# Side-chain swaps in an antibody Fv against a bacterial DUF2283 protein

The target is a bacterial DUF2283 domain-containing protein.

Target sequence: MNVRYDKEGDILYILSSEGPVKDTVEVGEDVFLEIGENNEIVGIEIWQARKNVFIELIRYIEDIKNSVEHKIAG

Starting Fv, numbered sequentially along each chain: VH: EVKLLESGGGLVQPGGSQKLSCAASGFTFSDYWMSWVRQAPGKGLEWIGEIRPDGSSANYTPSLKDKFIISRDNAKNTLYLQMSKVRSEDTALYYCARTEYHALAYWGQGTTLTVSS VL: DIVMTQAAFSNPVTLGTSASISCRSSKSVEHFFRGDQLYWYLQKPGQSPQLLIYQASNRASGVPDRFSSSGSGTDFTLRISRVEAEDVGVYYCAQNKYRRWTFGGGTKLEIK

Here is the predicted structure of the unmutated complex.
Amino acid sequence: MNVRYDKEGDILYILSSEGPVKDTVEVGEDVFLEIGENNEIVGIEIWQARKNVFIELIRYIEDIKNSVEHKIAG
Amino acid sequence: EVKLLESGGGLVQPGGSQKLSCAASGFTFSDYWMSWVRQAPGKGLEWIGEIRPDGSSANYTPSLKDKFIISRDNAKNTLYLQMSKVRSEDTALYYCARTEYHALAYWGQGTTLTVSS
Amino acid sequence: DIVMTQAAFSNPVTLGTSASISCRSSKSVEHFFRGDQLYWYLQKPGQSPQLLIYQASNRASGVPDRFSSSGSGTDFTLRISRVEAEDVGVYYCAQNKYRRWTFGGGTKLEIK
């Protein structure tokens, strides 16, 4: 699995398999699947990655930190 | 058969407001992004913006975003373009188009807005 | 924004010969998964624009094979073999790499 970030467009690309793209489908707000000739998922695009991915990742990291701090204190 | 029919053009005075409509038929309107594109007399094409299938958000050419509001009524199969504080440079033929991720493949015939001096 | 540049007029051509229309973008229009996001439209006199070429090389439905496009990245050419009288109009290139369409200024096809 290969991950690329387009900083200019604020788009996170996740490559799942190699192959030509036949179709693109929107599966959620700002989330697109790239579909191959055999209906396999070639890749995923997540637009507005700062908002949609990086903020959520930061929240998840803070949750892990808080959980670890609670256990250590307790 | 995909059909798009723009209306609501005509003569408006500078500083005024106008709302254009695009009536859609021949497809499931609520499944598609829709765009507005304009063409000033003797000039090229300028994309104004697009709106999501459910109408929850719109995306605009940055220089135009404070001037236009795109909306839709999926129960009436109608796309709208609201304009405010119109100026002479807003005189143009206004097209609606069905926007697919890959192309602007279906266009209406356009409606003409003329801003008087 | 990505600026698309076209000459306002093509070199005049004789009916039945070939024409070429150039388009240049200020930045690469190449998409990570789908390649070059370059589109060609024809606007015949008094008509709405019609799609000719999508994603740099694919002809839209009903477009004859005498229309083709070549190039990559920032430089593209639409080629029309055996030009017919009905090909008269303005040809626009456009891109939507970041889901924000920009069009070239259009190139008018001239016939001698």

All structures and effects on binding described here are computed predictions, not measurements.

## 1. Light-chain R99->K

Light-chain R99, in CDR-L3, rests against target W47. Introducing lysine brings no appreciable shift in predicted binding, so the starting Fv remains the working design. Lysine also lies against W47, suggesting that either long, basic side chain can cover this ring.

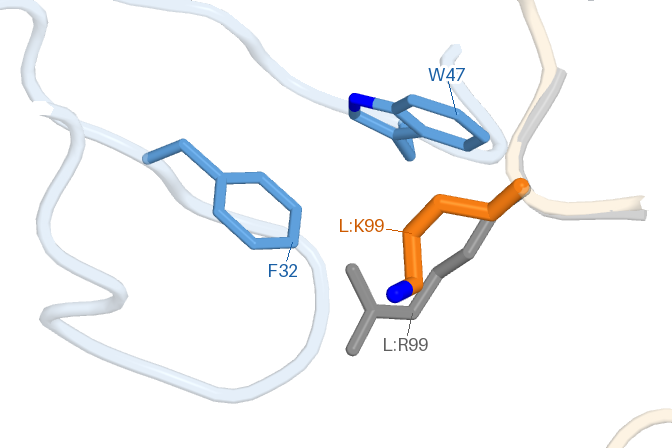
Light-chain R99->K beside target F32 and W47, with the old side chain gray, the new one orange and target residues blue. Each close-up shows one of several predicted models, with close polar atoms joined by dashes; some don't hold up in repeat predictions, and the text doesn't count them.

## 2. Heavy-chain R52->N and P53->K

In CDR-H2, R52 forms a salt bridge with target E26 and touches E29, while P53 has no stable partner. This variant's modelled bond with the target is stronger, and it becomes the working design.

Heavy-chain N52 hydrogen-bonds to target E26, and K53 pairs with target D23. Heavy-chain W33 and Y101 also gain hydrogen bonds, W33 to the target's T24 backbone and Y101 to its K22 backbone and E37. Moving the positive charge may seat the heavy chain better along this acidic stretch, though neither swap is tested alone.

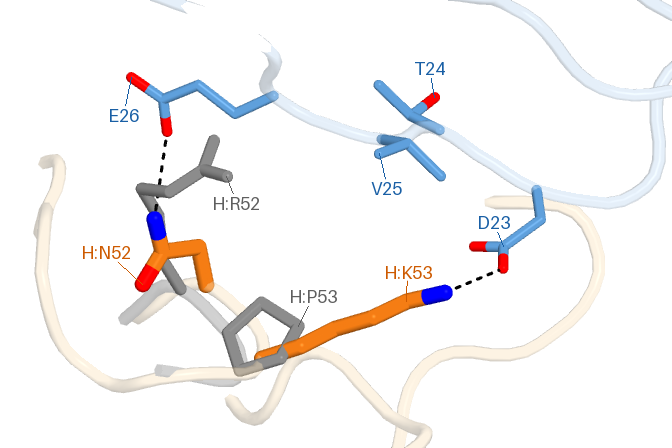
Heavy-chain R52->N and P53->K near target D23 to E26, with the old binder superimposed on the new pose.

## 3. Light-chain Q55->Y

Q55, in CDR-L2, only grazes target V21. The variant's predicted engagement intensifies, and the swap is carried forward. The tyrosine hydrogen-bonds to the backbone of target V21, and heavy-chain Y101 now leans on that valine. The longer, rigid side chain probably spans a gap that glutamine leaves open.

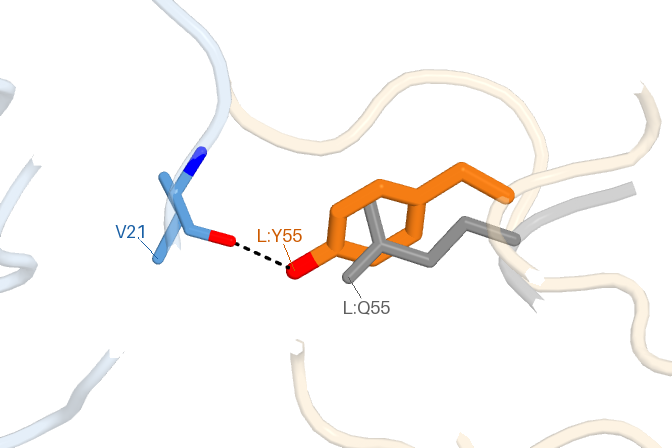
Light-chain Q55->Y beside target V21.

## 4. Heavy-chain S57->D with light-chain F33->Y and R99->S

S57, in CDR-H2, brushes target E26. F33, in CDR-L1, nestles among target Y13, I14, L15, E34, G43 and I44. Light-chain R99 now touches target F32 and W47 and pairs with E34 and E45.

The variant shows far poorer predicted binding and is discarded. It cannot be placed reliably, but adding an acid and removing a base plausibly disfavors this acidic surface.

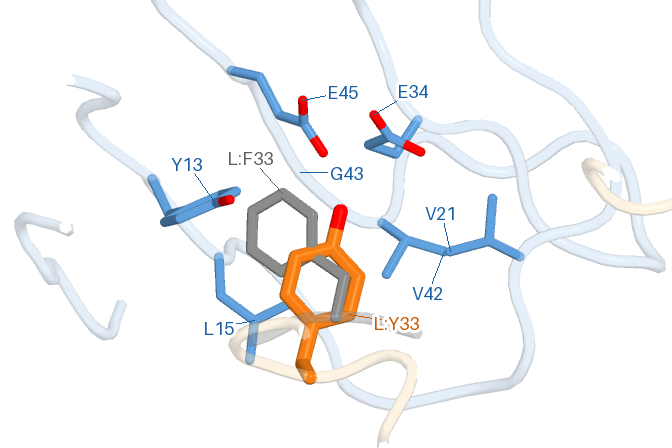
Light-chain F33->Y among target Y13, L15, E34 and G43.

## 5. Light-chain F33->I and K97->R

Light-chain F33 covers the strands around target Y13 and G43, while K97, in CDR-L3, scarcely reaches target D6. Predicted affinity stays about the same, and neither swap is kept. Isoleucine retains much of the packing but loses target I14 and L15, while arginine forms salt bridges with target D6 and E8. Gain and loss may cancel.

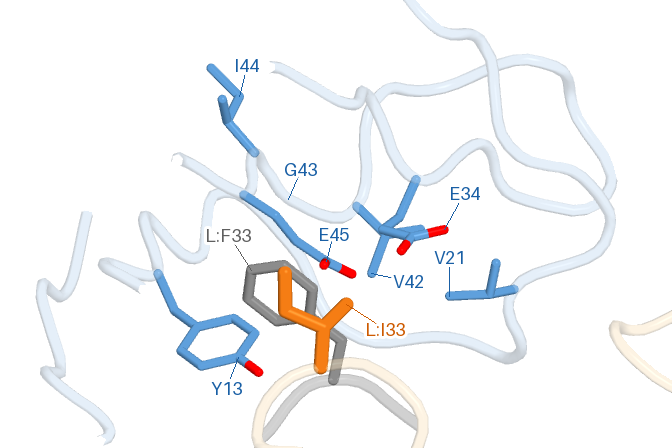
Light-chain F33->I among target Y13, E34, V42, G43 and I44.

## 6. Light-chain K27->H, H31->W and Y98->H

In CDR-L1, K27 pairs with target E8, and H31 touches target Y13 and hydrogen-bonds to E45. Y98, in CDR-L3, hydrogen-bonds to target D6 and covers G9 and I11.

Introducing these swaps brings a steep predicted decline in binding, so the working design stands. The E8 salt bridge, E45 hydrogen bond and I11 contact disappear, and the Fv shifts, breaking heavy-chain links to target D23, T24 and E26. Weakened light-chain anchoring may unsettle the whole interface.

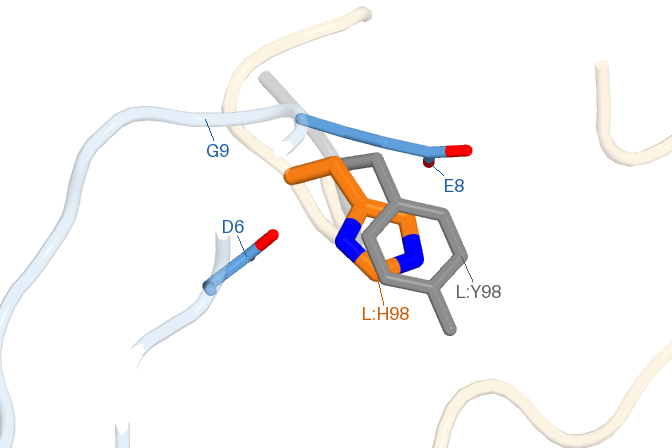
Light-chain Y98->H near target D6, E8 and G9, with the old binder superimposed on the new pose.

## 7. Heavy-chain Y101->L with light-chain F32->G and R99->F

Y101, in CDR-H3, contacts target V21, K22 and E37. F32, in CDR-L1, lies across target N2, R4, Y13 and L15, and light-chain R99 meets target F32, W47, E34 and E45.

Here the modelled bond is much weaker than in the working design, which is retained. No trustworthy arrangement emerges, perhaps because aromatic packing and a favorable charge are removed together.

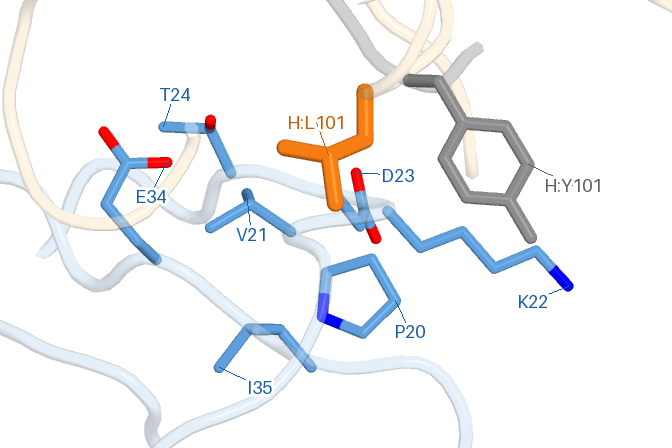
Heavy-chain Y101->L near target V21 and K22, with the variant superimposed on the earlier pose.

## 8. Heavy-chain H102->N with light-chain H31->R and F33->L

H102, in CDR-H3, hydrogen-bonds to target T24 and E34. Light-chain H31 meets target Y13 and E45, and light-chain F33 occupies the patch around target Y13 and G43. Engagement is predicted to intensify, and this variant becomes the working design.

Heavy-chain N102 keeps the T24 bond, and light-chain R31 forms salt bridges with target E34 and E45. Light-chain L33 settles against target N2, L15 and E18, bonding backbone to backbone with G19, while light-chain R34 gains target L15 and S17 but loses E45. CDR-L1 seems to find a better fit of charge and shape, although the credit cannot be divided among the swaps.

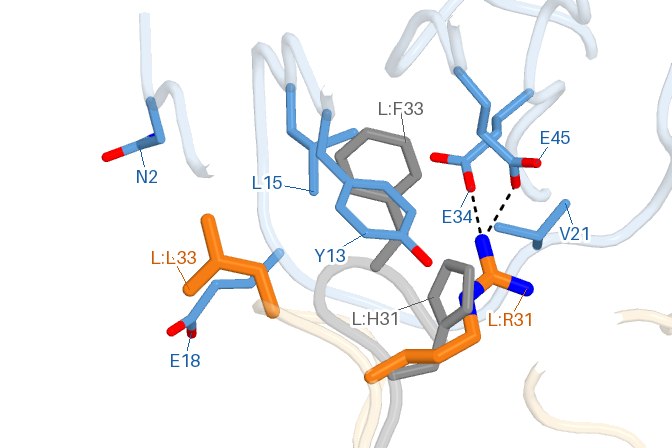
Light-chain F33->L and H31->R among target N2, L15, E18, E34 and E45.

## 9. Heavy-chain Y101->R with light-chain K27->E and F32->Y

Heavy-chain Y101 holds target K22 and E37, light-chain K27 pairs with target E8, and light-chain F32 spans target N2 to R4, Y13 and L15. The variant shows much poorer computed binding and is set aside.

The Fv repositions, with the new arginine pairing with target D23, the tyrosine keeping only target R4, and the glutamate unpartnered. Repulsion from target E8 may contribute.

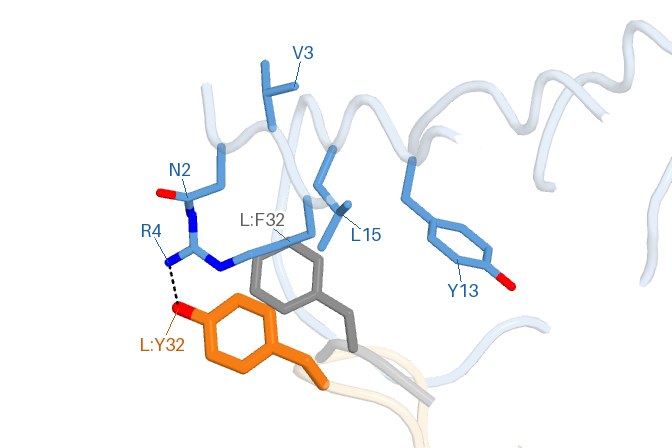
Light-chain F32->Y beside target N2, R4, Y13 and L15.

## 10. Heavy-chain K53->S with light-chain Y98->K

Heavy-chain K53 pairs with target D23, and light-chain Y98 covers target D6, E8, G9 and I11. Predicted affinity drops sharply, and both swaps are rejected. The resulting geometry is uncertain, but serine cannot form a salt bridge, and lysine probably substitutes poorly for a flat ring despite the nearby acids.

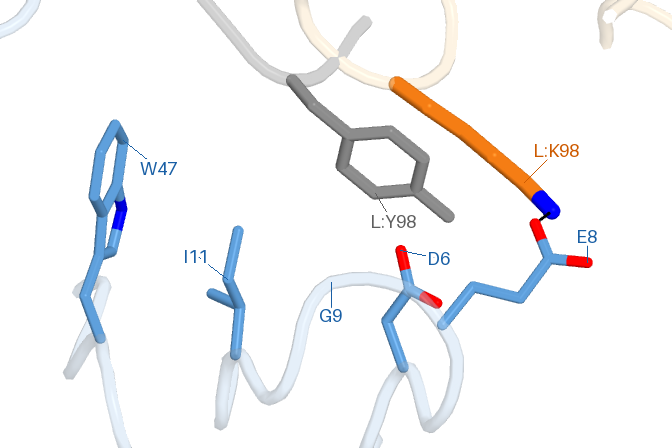
Light-chain Y98->K near target D6, E8, G9 and I11.

## 11. Heavy-chain Y101->N and N102->F with light-chain R31->H

Heavy-chain Y101 bonds to target K22 and E37, its neighbor N102 to target T24, and light-chain R31 to target E34 and E45. Together the swaps bring a large predicted decline in binding and are dropped. No dependable complex is obtained. Phenylalanine lacks asparagine's hydrogen-bonding groups and histidine is mostly uncharged, so lost polar contacts are a plausible cause.

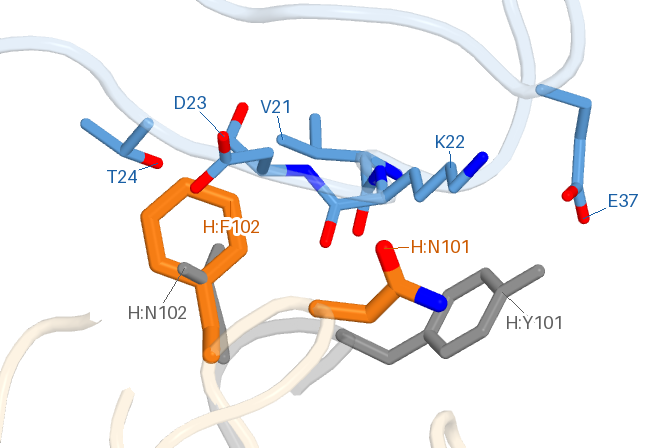
Heavy-chain N102->F and Y101->N near target K22, T24 and E37, with the variant superimposed on the earlier pose.

## 12. Light-chain K27->N and Y98->I

Both residues contact target E8, and the tyrosine also reaches D6, G9 and I11. In this variant the expected bond is far weaker, leaving the working design unchanged. Asparagine finds no lasting partner, isoleucine keeps only target E8 and G9, and light-chain F32 loses target V3, Y13 and L15. Loosening the hold around E8 apparently disturbs neighboring packing.

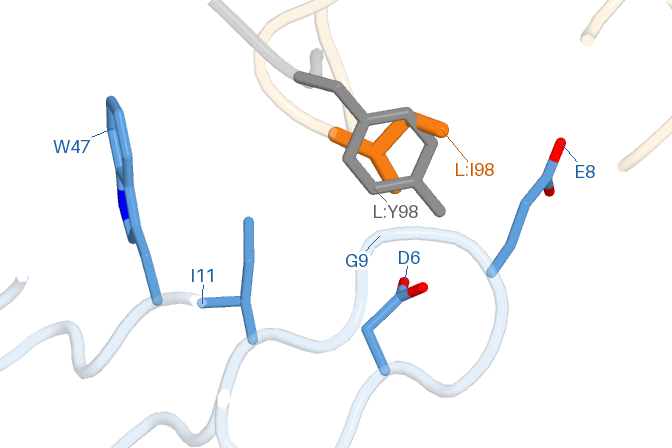
Light-chain Y98->I near target D6, E8, G9 and I11.

## 13. Heavy-chain Y101->I with light-chain L33->V

Heavy-chain Y101 lies along target K22 and E37, and light-chain L33 meets target N2, L15, E18 and G19. Modelled engagement fades markedly, and the variant is abandoned. Isoleucine disengages, valine only skims target L15 and E18, and the displaced heavy chain releases target D23, T24 and E26. These smaller, beta-branched side chains may lack the necessary reach.

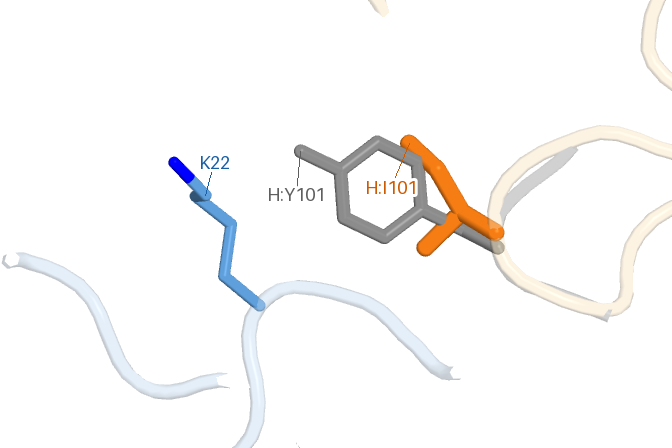
Heavy-chain Y101->I near target K22, with the old binder superimposed on the new pose.

## 14. Heavy-chain N102->L with light-chain F32->R and L33->V

Heavy-chain N102 hydrogen-bonds to target T24, while light-chain F32 and L33 cover the surface around target N2 and L15. The variant shows far poorer predicted binding and is not kept.

Leucine trades the hydrogen bond for contact with target V21, arginine has no stable partner, and valine moves onto target R4, Y13 and L15. Valine is probably too small to replace the phenyl ring there.

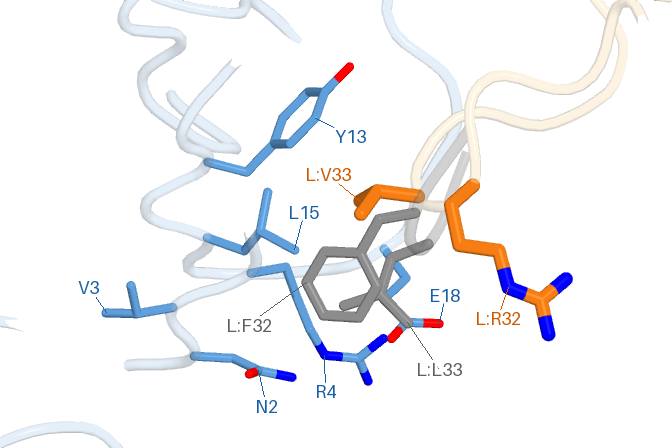
Light-chain L33->V and F32->R among target R4, Y13, L15 and E18.

## 15. Heavy-chain Y101->G with light-chain F32->L and R99->K

Heavy-chain Y101 holds target K22 and E37, light-chain F32 covers target N2 to R4, Y13 and L15, and light-chain R99 touches target W47. Predicted affinity falls steeply, so the working design stays.

In the shifted complex, glycine loses contact, leucine keeps only target Y13 and L15, and lysine still meets W47. Because R99->K alone is neutral in the starting Fv, the missing rings are the likelier cause.

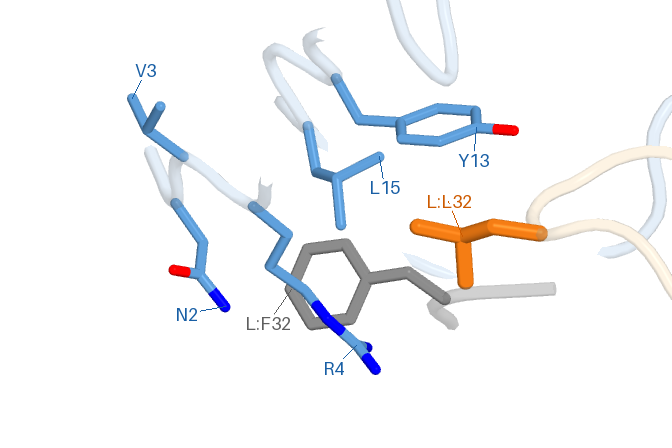
Light-chain F32->L beside target N2, R4, Y13 and L15.

## 16. Light-chain Y98->H

Light-chain Y98 hydrogen-bonds to target D6 and covers E8, G9 and I11. Introducing histidine brings a predicted decline in binding, and tyrosine is retained. Histidine preserves the D6 bond but misses target I11, and light-chain F32 loses target Y13. This isolated swap suggests that the larger ring's packing matters beyond the hydrogen bond.

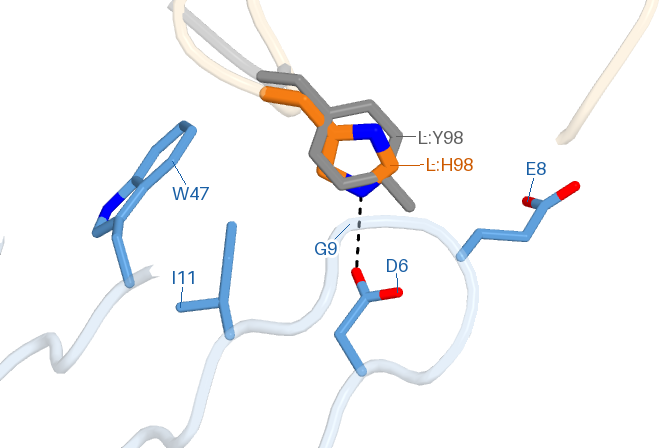
Light-chain Y98->H near target D6, E8, G9 and I11.

## 17. Heavy-chain S57->N and Y101->Q with light-chain Y55->M

Heavy-chain S57 grazes target E26, heavy-chain Y101 holds target K22 and E37, and light-chain Y55 rests on target P20 and V21. The variant's computed bond is much weaker than that of the working design, which stands.

Asparagine merely brushes target E29 and Q48, glutamine and methionine make no lasting contact, and heavy-chain hydrogen bonds to target T24 vanish. The tyrosines may jointly secure this target segment.

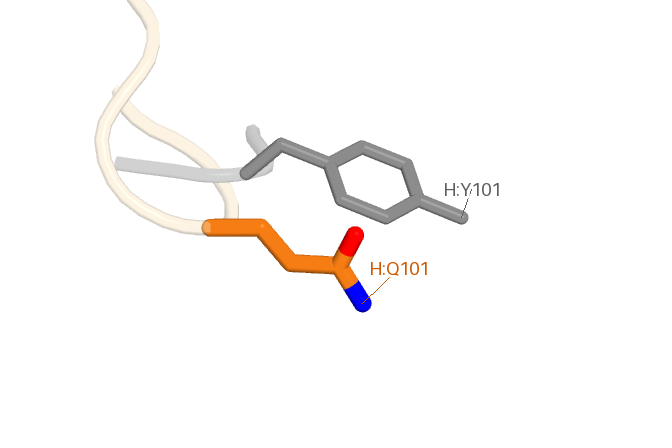
Heavy-chain Y101->Q, with the old binder superimposed on the new pose and no target residue near enough to draw.

## 18. Light-chain L33->R, Y55->H and R99->K

Light-chain L33 meets target N2, L15, E18 and G19, while Y55 covers target P20 and V21 and R99 touches target W47. Predicted engagement fades sharply, and the swaps are discarded.

The new arginine pairs with target E34 and bonds to the S17 and V42 backbones, and lysine stays on W47. Histidine disengages, however, and the shifted heavy chain loses bonds to target K22, D23 and T24. Local gains apparently cannot offset that displacement.

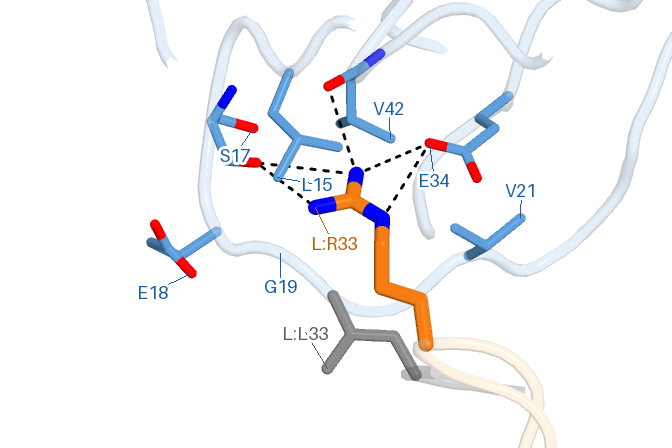
Light-chain L33->R near target S17, E34 and V42, with the old binder superimposed on the new pose.

## What the target asks of a binder

The best design is variant 8, predicted to bind far better than the starting Fv, with a confidently modelled interface. It carries heavy-chain R52->N, P53->K and H102->N and light-chain H31->R, F33->L and Q55->Y.

Final sequence: VH: EVKLLESGGGLVQPGGSQKLSCAASGFTFSDYWMSWVRQAPGKGLEWIGEINKDGSSANYTPSLKDKFIISRDNAKNTLYLQMSKVRSEDTALYYCARTEYNALAYWGQGTTLTVSS VL: DIVMTQAAFSNPVTLGTSASISCRSSKSVERFLRGDQLYWYLQKPGQSPQLLIYYASNRASGVPDRFSSSGSGTDFTLRISRVEAEDVGVYYCAQNKYRRWTFGGGTKLEIK

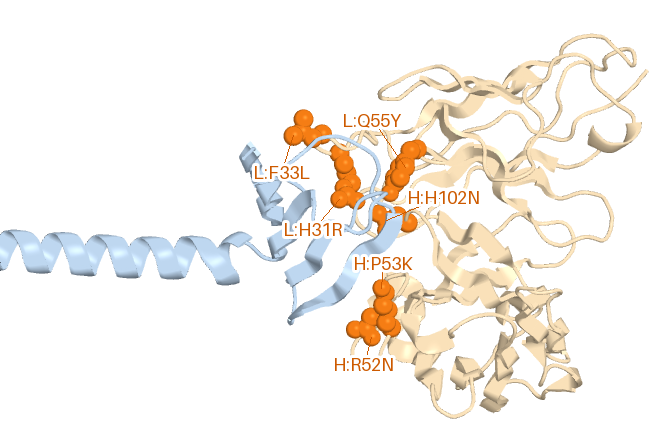
The final complex, with the target pale blue, the binder pale orange and side chains that differ from the start as orange spheres.

The predictions favor basic side chains facing the target's acids: heavy-chain K53 at D23, light-chain K27 at E8, and light-chain R31 and R34 around E34 and E45. They also favor hydrogen bonding along target K22 to E26, supplied by heavy-chain W33, N52, Y101 and N102.

Aromatic rings appear preferred at heavy-chain 101 and light-chain 32, 55 and 98, although only the last two are tested in isolation. Light-chain 33 accommodates leucine or isoleucine in the combinations tried, and light-chain 99 accepts arginine or lysine against target W47. The predictions argue against shrinking those rings, placing acids opposite acids, or gaining local contacts at the expense of the heavy chain's hold on target K22 to E26.